# Side-chain swaps in a nanobody designed against an integrase SAM-like domain protein

The target was a bacterial integrase SAM-like N-terminal domain-containing protein: MSNEIREQFVRDMQVAGLAAGTQEKYLSSVDLFFKATWLSPEGVTEQDVQTFLIGLRKRDVARETFRGYRFALECLFANTLGRDWALFTKKNCARRPSGVCRRR

The starting binder was a nanobody, numbered sequentially rather than by an antibody scheme: QVQLVESGGGVVQPGRSLRLSCAASGSISGFDIMGWYRQAPGKQRELVASIVGDDTDLNYADSVKGRFTISRDNSKNTMYLQMNSLKPEDTAVYYCYAVRFEYEDDDDIGVEGYWGQGTQVTVSS

A model of the two together, with the target as the first chain:
């Protein structure tokens, strides 16, 4: 992930009102995703993210670990990068769980 | 430490078939995700096919669905990609790929990714 995208992601999380600890956790999760997949942010598709999340689900990771990755990737790809994927489509944003970046 | 080595690439005419192999230097039964990516000249690397968890969750890119089949043989530590009805747009370097999730201290999850060096597939007349 480029420094420019990382800085924008941090700014977007701050604007969304996420706690500092949550921001650190989401950055770590996104960094590990890119390290493992060796994909550029521009090249990541919905299917890449779905495959990764399904892998976590099948490994039976702790619920908070899974939610951390899922929400971190949503904040990055949907909010910061503006991707319009069905995976992250929300019709009722007022009911989003705590720690999810808001779509304007 | 696991190493992945692809083989089976080559130059073929449109409509022909190829079978790619990905041999691992260690056991593949411990990988949480295995699959194939490809990268054509001037394009981003893209997912072709994957196996998630056990062999019951298979995923394919729309562009290859119905033509390509991913499989693995744990006893041989090898993953395969059967590519039928090849088209010029399938021309790319094909990389095998694996991910392992490992618990770290304090409930953290480690993520390790493994990639082969790639094998060239060229589809032209």
């Amino acid at each position: 992930m480029s420094n420019e995208i990382r800085e924008q992601f941090v700014r977007d999380m701050q604007v969304a009102g996420l706690a500092a600890g949550t921001q650190e956790k989401y950055l770590s999760s996104v960094d590990l995703f890119f390290k493992a997949t060796w994909l550029s942010p521009e090249g990541v598709t919905e299917q890449d993210v779905q495959t990764f999340l399904i892998g976590l689900r099948k490994r039976d990771v702790a619920r908070e670990t899974f939610r951390g990755y899922r929400f971190a990737l949503e904040c990055l790809f949907a909010n910061t990068l503006g991707r319009d994927w069905a995976l992250f489509t929300k019709k009722n944003c007022a009911r989003r769980p705590s720690g999810v970046c808001r779509r304007r | 430490q696991v190493q992945l080595v692809e083989s089976g690439g080559g130059v073929v005419q449109p409509g022909r078939s190829l079978r790619l192999s990905c041999a691992a230097s260690g056991s593949i039964s411990g990988f949480d995700i295995m699959g194939w990516y490809r990268q054509a000249p001037g394009k981003q690397r893209e997912l072709v096919a994957s196996i998630v968890g056990d062999d019951t969750d298979l995923n394919y890119a729309d562009s290859v669905k119905g033509r390509f089949t991913i499989s693995r043989d744990n006893s041989k530590n090898t993953m395969y990609l059967q590519m039928n009805s090849l088209k010029p747009e399938d021309t790319a370097v094909y990389y095998c790929y694996a991910v392992r999730f490992e618990y770290e201290d304090d409930d953290d999850i480690g993520v390790e990714g493994y990639w082969g060096q790639g094998t060239q597939v060229t589809v032209s007349s």

The site was largely helical. It offered nonpolar surface at target Leu32, Ala36, Phe52, Ile54 and Leu56, hydroxyls at Thr37 and Thr51, and positive charges at Lys35, Lys58 and Arg59. The nanobody met it with all three CDRs and part of its framework.

Every structure and outcome here was a computed prediction, not a laboratory result. Each mutant was made from, and compared with, the best design so far, called the template.

1. Due to Y97D/Y103W, the predicted interaction was severely undermined. In CDR3, Tyr97 had rested against target Thr37, while Tyr103 had grazed target Arg59, Asp60 and Val61. The mutant could not be placed reliably, so the effect of the new charge could not be separated from that of the larger ring.

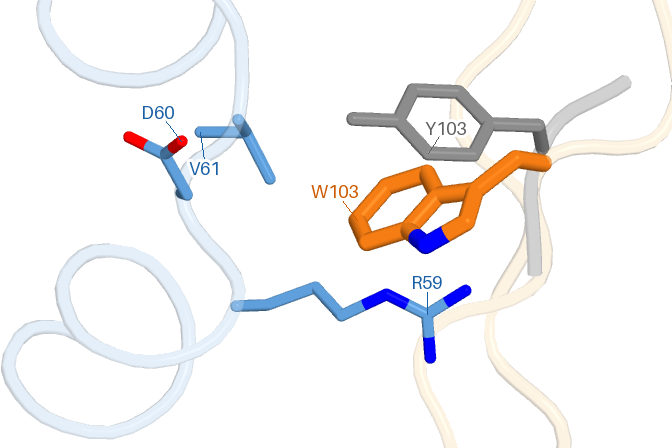
Y103W overlaid on the template's pose near target Arg59, Asp60 and Val61, with the old side chain gray, the new one orange and target residues blue. In every panel, a dashed line is a polar contact in that particular model; the description keeps to bonds found in a majority of the models.

2. Binding was examined for F101W/G113F, and the computed result was a large loss relative to the template. Phe101 in CDR3 had lain against target Phe52, Gly55, Leu56 and Arg59, with a backbone hydrogen bond to the arginine. Binder Gly113 had just reached target Ala36. No dependable pose emerged, perhaps because the two enlargements together crowded the interface.

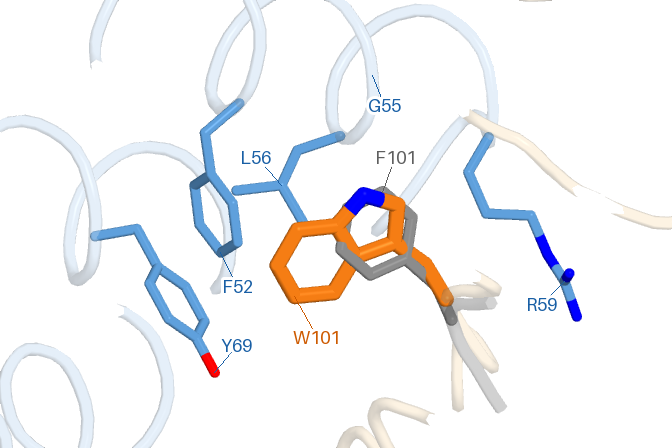
F101W overlaid on the template's pose among target Phe52, Gly55, Leu56, Arg59 and Tyr69.

3. For I33M/V111Q, the predicted verdict was a large loss. Ile33 in CDR1 had contacted target Thr51 and Gly55, and Val111 in CDR3 had contacted target Ala36 and Phe52. A polar amide may have suited that nonpolar patch poorly, but the mutant's placement was too uncertain to show it.

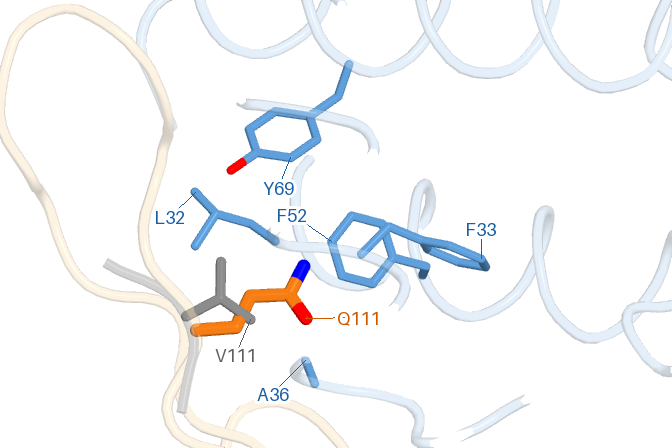
V111Q overlaid on the template's pose near target Leu32, Ala36 and Phe52.

4. G30S/G110D was annotated as affinity-enhancing in the prediction. Position 30 in CDR1 made no consistent contact as either glycine or serine. In CDR3, Asp110 brushed target Leu32, whereas the glycine had lacked a steady partner. So faint a contact did not explain the gain. Both swaps entered the template.

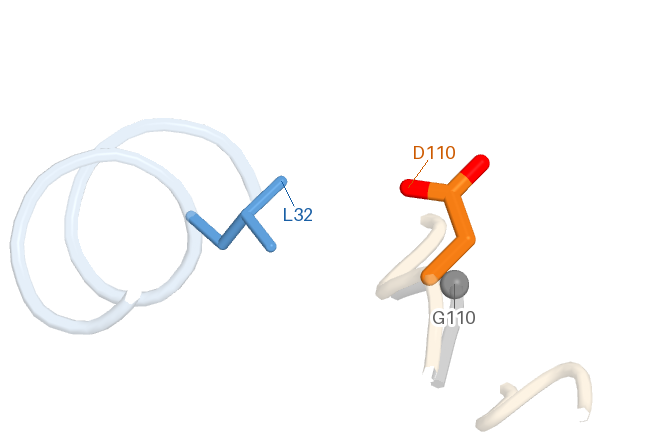
G110D beside target Leu32.

5. Y103I/G113I was a probable improvement in modelled binding. Binder Ile103 kept the tyrosine's packing against target Arg59 but gave up its hydrogen bond to the target Asp60 backbone. Ile113 settled against target Ala36 and Thr37, plausibly covering surface that glycine could not. Hydrogen bonds appeared from binder Tyr37, Ser50 and Asp106 to target Thr37, Thr51 and the Ala62 backbone, respectively. Meanwhile binder Ile33 left target Gly55, and binder Asp107 and Ile109 left target Thr65. The two swaps, whose contributions were not separable, were carried forward.

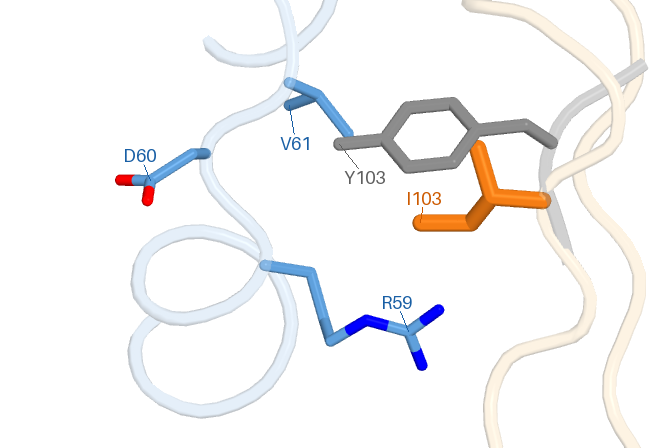
Y103I beside target Arg59, Asp60 and Val61.

6. The I103L/I109V mutant was expected to bind less avidly than the template. Leu103 still lay against target Arg59, but the shorter Val109 in CDR3 lost target Leu56 while retaining Leu32 and Tyr69. Binder Asp106 also lost its hydrogen bond to target Ala62 and its packing against Thr65. A new backbone hydrogen bond from binder Val111 to target Lys35 apparently did not compensate.

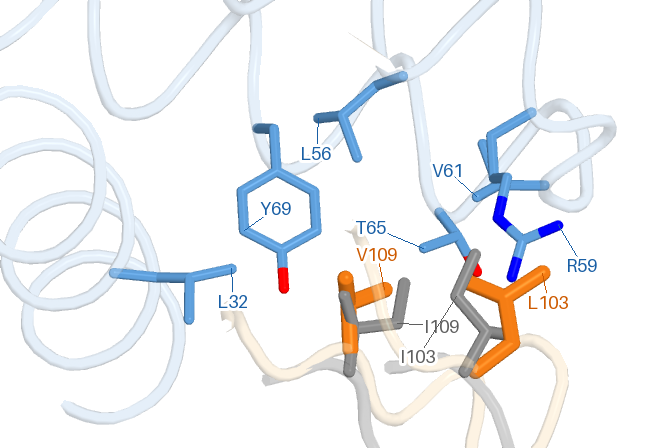
I103L/I109V with target Leu32, Leu56, Arg59, Thr65 and Tyr69.

7. Due to D57F/I103L, the modelled interaction was undermined. Asp57 in CDR2 had contacted target Ile54 and Lys58, forming a salt bridge with the lysine. The uncharged phenylalanine kept only the Ile54 contact. Leu103 again held target Arg59, yet binder Asp106 let go of target Ala62 and Thr65, so either swap could have contributed.

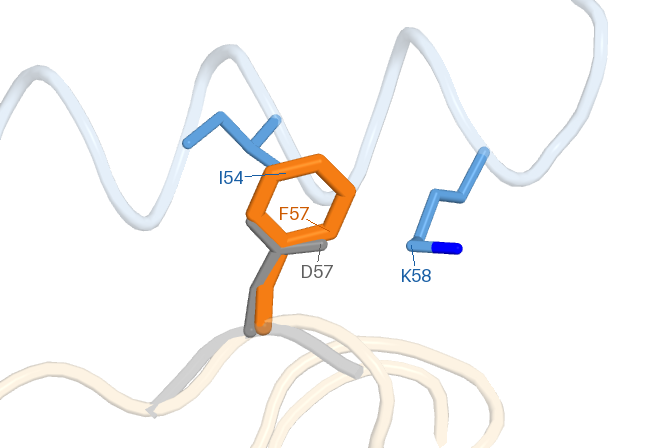
D57F beside target Ile54 and Lys58.

8. When I103L/I113N was examined, the result was a large predicted loss of binding. The polar Asn113 abandoned the isoleucine's packing against target Ala36 and Thr37 and only skimmed Lys35 and Trp38. Leu103 stayed on target Arg59. Binder Tyr37 lost its hydrogen bond to target Thr37, and binder Asp106 lost both its bond to target Ala62 and its contact with Thr65.

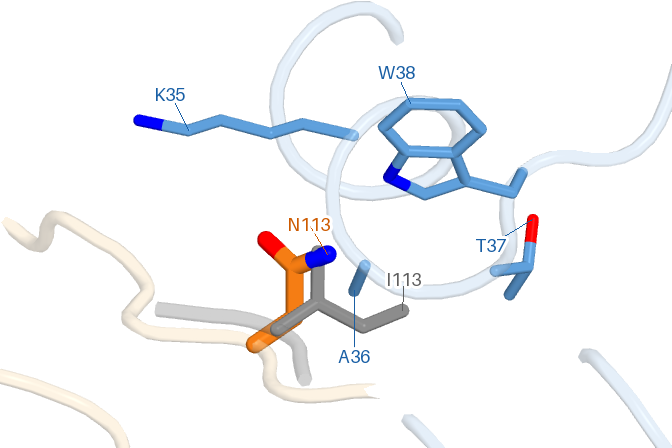
I113N beside target Lys35, Ala36, Thr37 and Trp38.

9. For I109V/I113N, the computed verdict was neutral, and the template was retained. This time Val109 kept target Leu32, Leu56 and Tyr69, and Asn113 hydrogen-bonded to the target Lys35 backbone. Binder Tyr97 gained hydrogen bonds to the backbone of target Ala36 and Thr37, perhaps offsetting those lost by binder Ser50 and Asp106. Both swaps had fared worse alongside I103L, which cast suspicion on the leucine. Isoleucine's branching near the backbone may have shaped the loop more favorably at 103.

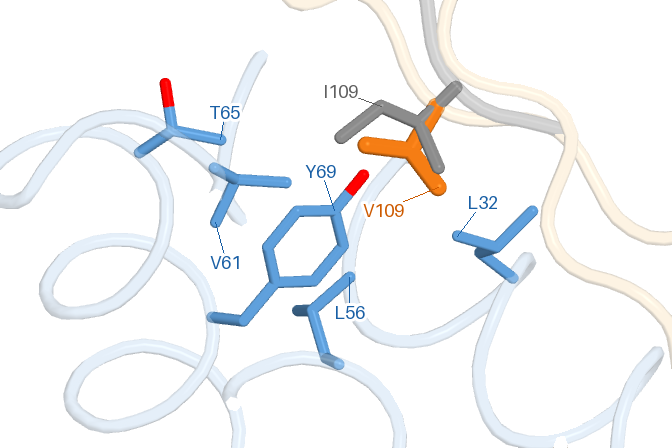
I109V among target Leu32, Leu56, Val61, Thr65 and Tyr69.

10. The prediction marked I33M/D57I as strongly affinity-reducing. The longer Met33 kept target Thr51 and also reached Phe52. Ile57 retained target Ile54 but lost the packing and salt bridge with Lys58, while binder Ser50 lost its hydrogen bond to target Thr51. Extra nonpolar contact seemed a poor exchange for these polar pairings.

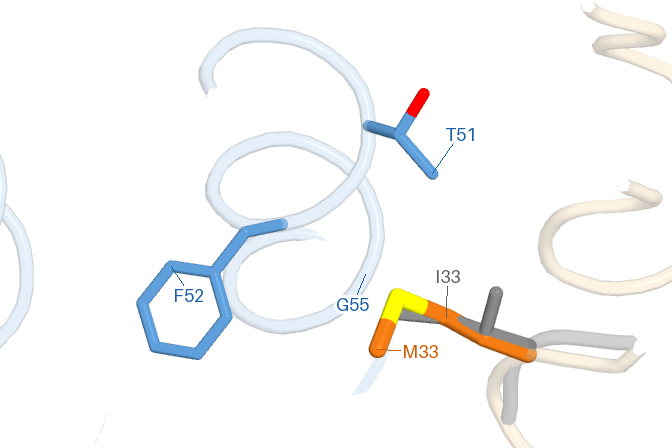
I33M beside target Thr51, Phe52 and Gly55.

11. S50F/N59A was a probable wash in modelled binding and was not adopted. Both CDR2 residues had hydrogen-bonded to target Thr51. Phe50 packed against it instead, and Ala59 only grazed target Gln47 and Thr51. Binder Ile33, Tyr97 and Val99 gained packing against target Gly55, Trp38 and Ala36, respectively, which may have balanced the missing bonds.

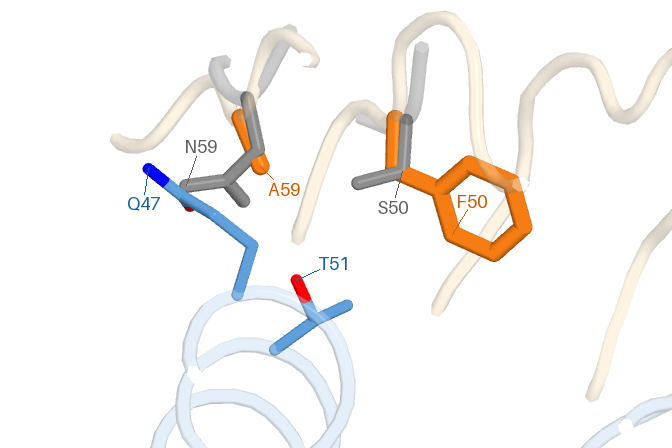
S50F/N59A beside target Gln47 and Thr51.

12. The F101I/D106E mutant was expected to bind far less avidly than the template. It removed the aromatic ring that had spanned target Phe52, Gly55, Leu56 and Arg59. It also lengthened the CDR3 aspartate that had fitted against target Val61, Ala62 and Thr65. With no credible pose for the mutant, neither swap could be singled out.

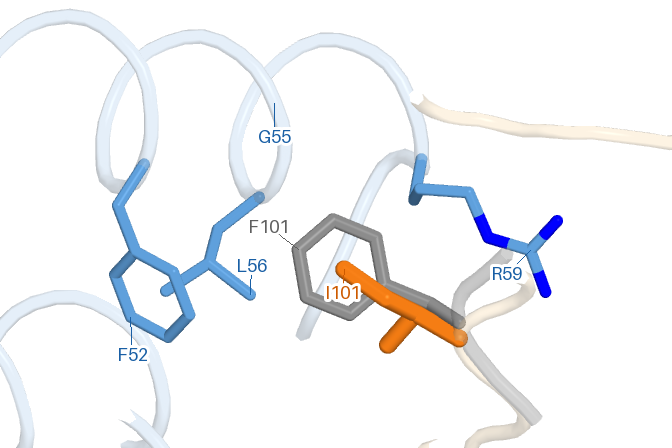
F101I with target Phe52, Gly55, Leu56 and Arg59.

13. Due to D57E/F101W, the computed interaction was greatly weakened. Trp101 preserved the phenylalanine's contacts, adding target Leu32 and a hydrogen bond to the target Gly55 backbone. Glu57, despite its unchanged charge, lost the salt bridge to target Lys58 and scarcely reached Ile54. Binder Leu47 also lost target Asp48, and binder Ser50 its bond to target Thr51. Side-chain length probably mattered at 57, although a cost from the bulkier tryptophan could not be excluded.

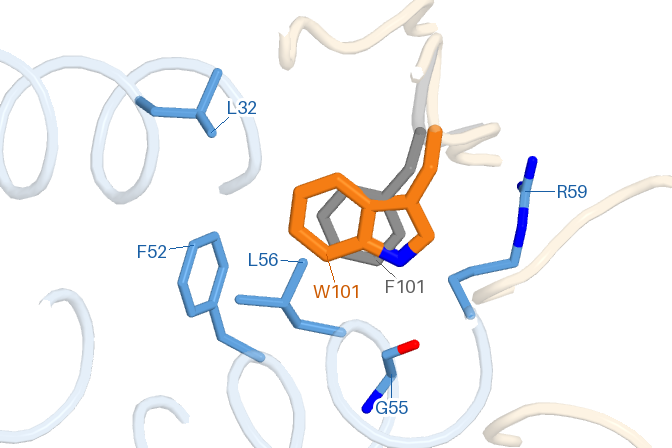
F101W among target Leu32, Phe52, Gly55, Leu56 and Arg59.

14. Binding was examined for D57Q/V111T, and the prediction was a large loss. Glutamine removed the charge facing target Lys58. Threonine introduced a hydroxyl where binder Val111 had nestled against target Leu32, Lys35 and Ala36. Both were plausible liabilities, but no trustworthy arrangement of the complex was available to distinguish them.

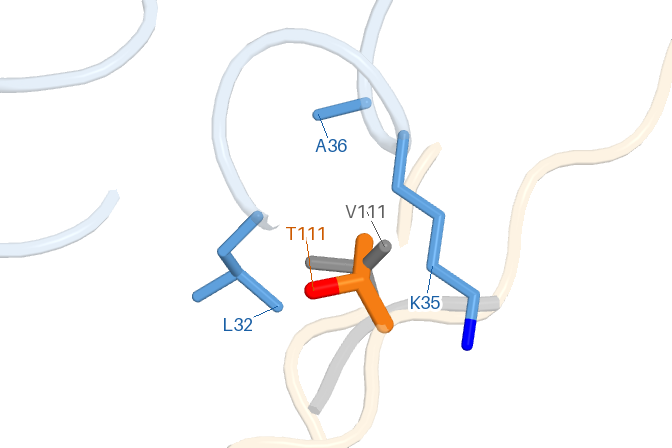
V111T overlaid on the template's pose near target Leu32, Lys35 and Ala36.

15. For Y97N/D106F, the predicted verdict was a loss. Tyr97 had only brushed target Ala36 and Thr51, whereas Asp106 had contacted target Val61, Ala62 and Thr65 and hydrogen-bonded to the Ala62 backbone. Neither replacement made lasting contact, and a phenyl ring could not reproduce that bond. Binder Asp107 took over target Thr65, but framework Tyr37 lost its bond to target Thr37, and framework Arg45 left target Trp38.

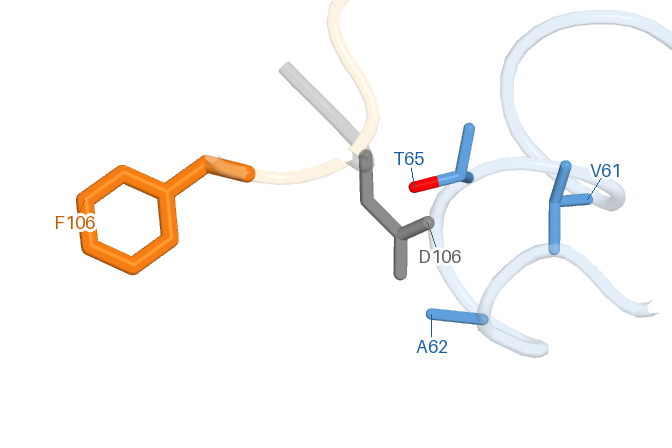
D106F with target Val61, Ala62 and Thr65.

16. D57G/N59K was computed to be strongly affinity-reducing. Lacking a side chain, Gly57 lost the salt bridge and hardly met target Lys58. Lys59 exchanged the asparagine's hydrogen bond to target Thr51 for glancing contacts with target Gln50, Thr51 and Ile54. The swaps made CDR2 more positive near a target lysine, which was probably unfavorable. The same framework contacts were lost as in the preceding mutant.

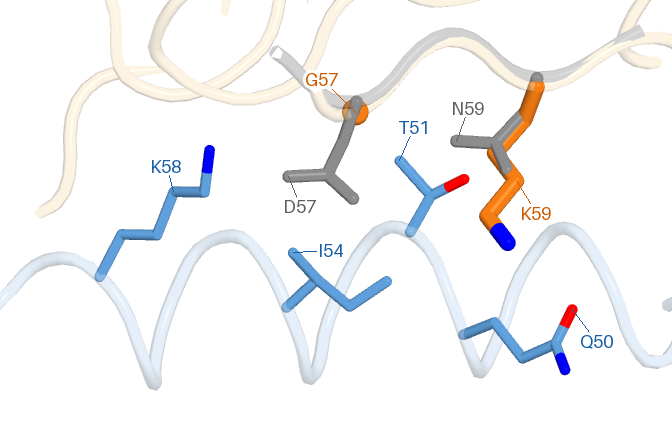
D57G/N59K with target Gln50, Thr51, Ile54 and Lys58.

17. S50R/D110I was a probable impairment of modelled binding, and a large one. Ser50 had hydrogen-bonded to target Thr51, and in this template Asp110 formed a salt bridge with target Lys35. The mutant yielded no reliable placement. Since phenylalanine had been tolerated at 50 alongside N59A, the arginine's charge or the loss of the aspartate seemed likelier causes than bulk alone.

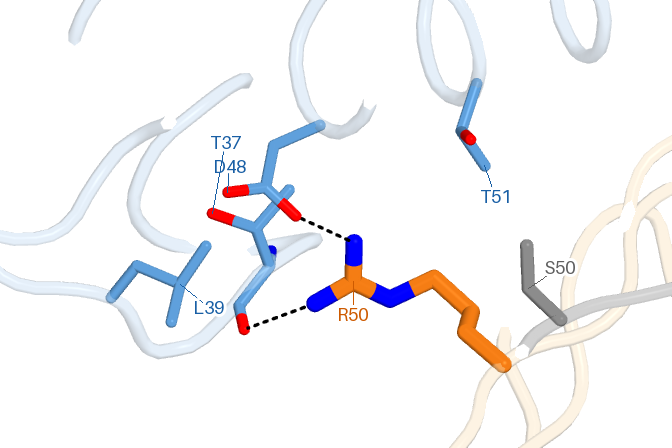
S50R with target Thr37, Leu39, Asp48 and Thr51.

The best design overall was mutant 5, which carried G30S/Y103I/G110D/G113I. It was predicted to bind far better than the starting nanobody, with moderate confidence in its interface.

Its sequence was: QVQLVESGGGVVQPGRSLRLSCAASGSISSFDIMGWYRQAPGKQRELVASIVGDDTDLNYADSVKGRFTISRDNSKNTMYLQMNSLKPEDTAVYYCYAVRFEIEDDDDIDVEIYWGQGTQVTVSS

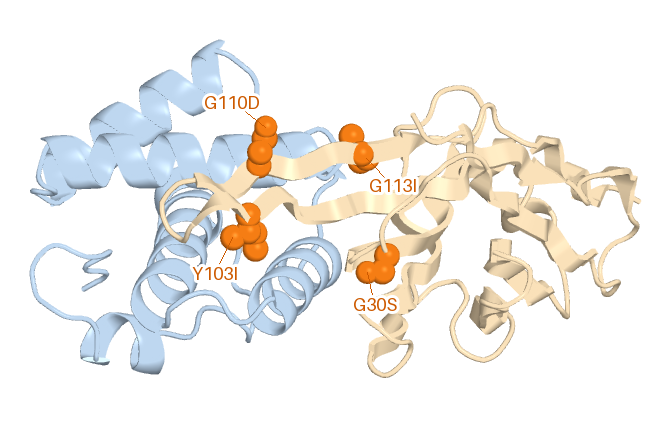
The final complex, with the target pale blue, the binder pale orange and the G30S/Y103I/G110D/G113I side chains as orange spheres.

Because swaps always came in pairs, preferences at single positions remained inferences. The predictions favored a nonpolar CDR3 surface. This comprised phenylalanine at 101 over target Phe52, Gly55, Leu56 and Arg59, isoleucine at 103 against target Arg59, and branched aliphatic residues at 109, 111 and 113 across target Leu32, Ala36, Thr37 and Tyr69.

Around that surface they favored short acidic side chains. Binder Asp57 and Asp110 paired with target Lys58 and Lys35, and binder Asp106 bonded to the target Ala62 backbone. Binder Asp32 paired with target Arg59 but was never varied, and neither were the framework residues along the target's Thr37 to Ser40 loop. Target Thr51 accepted either hydrogen bonds from binder positions 50 and 59 or aromatic packing from 50.

The predictions most consistently disfavored mutants that replaced binder Asp57, even with glutamate, altered Phe101 or put leucine at 103. Losses also accompanied methionine at 33, polar residues at 111, added positive charge in CDR2, and removal of Tyr97, Asp106 or Asp110.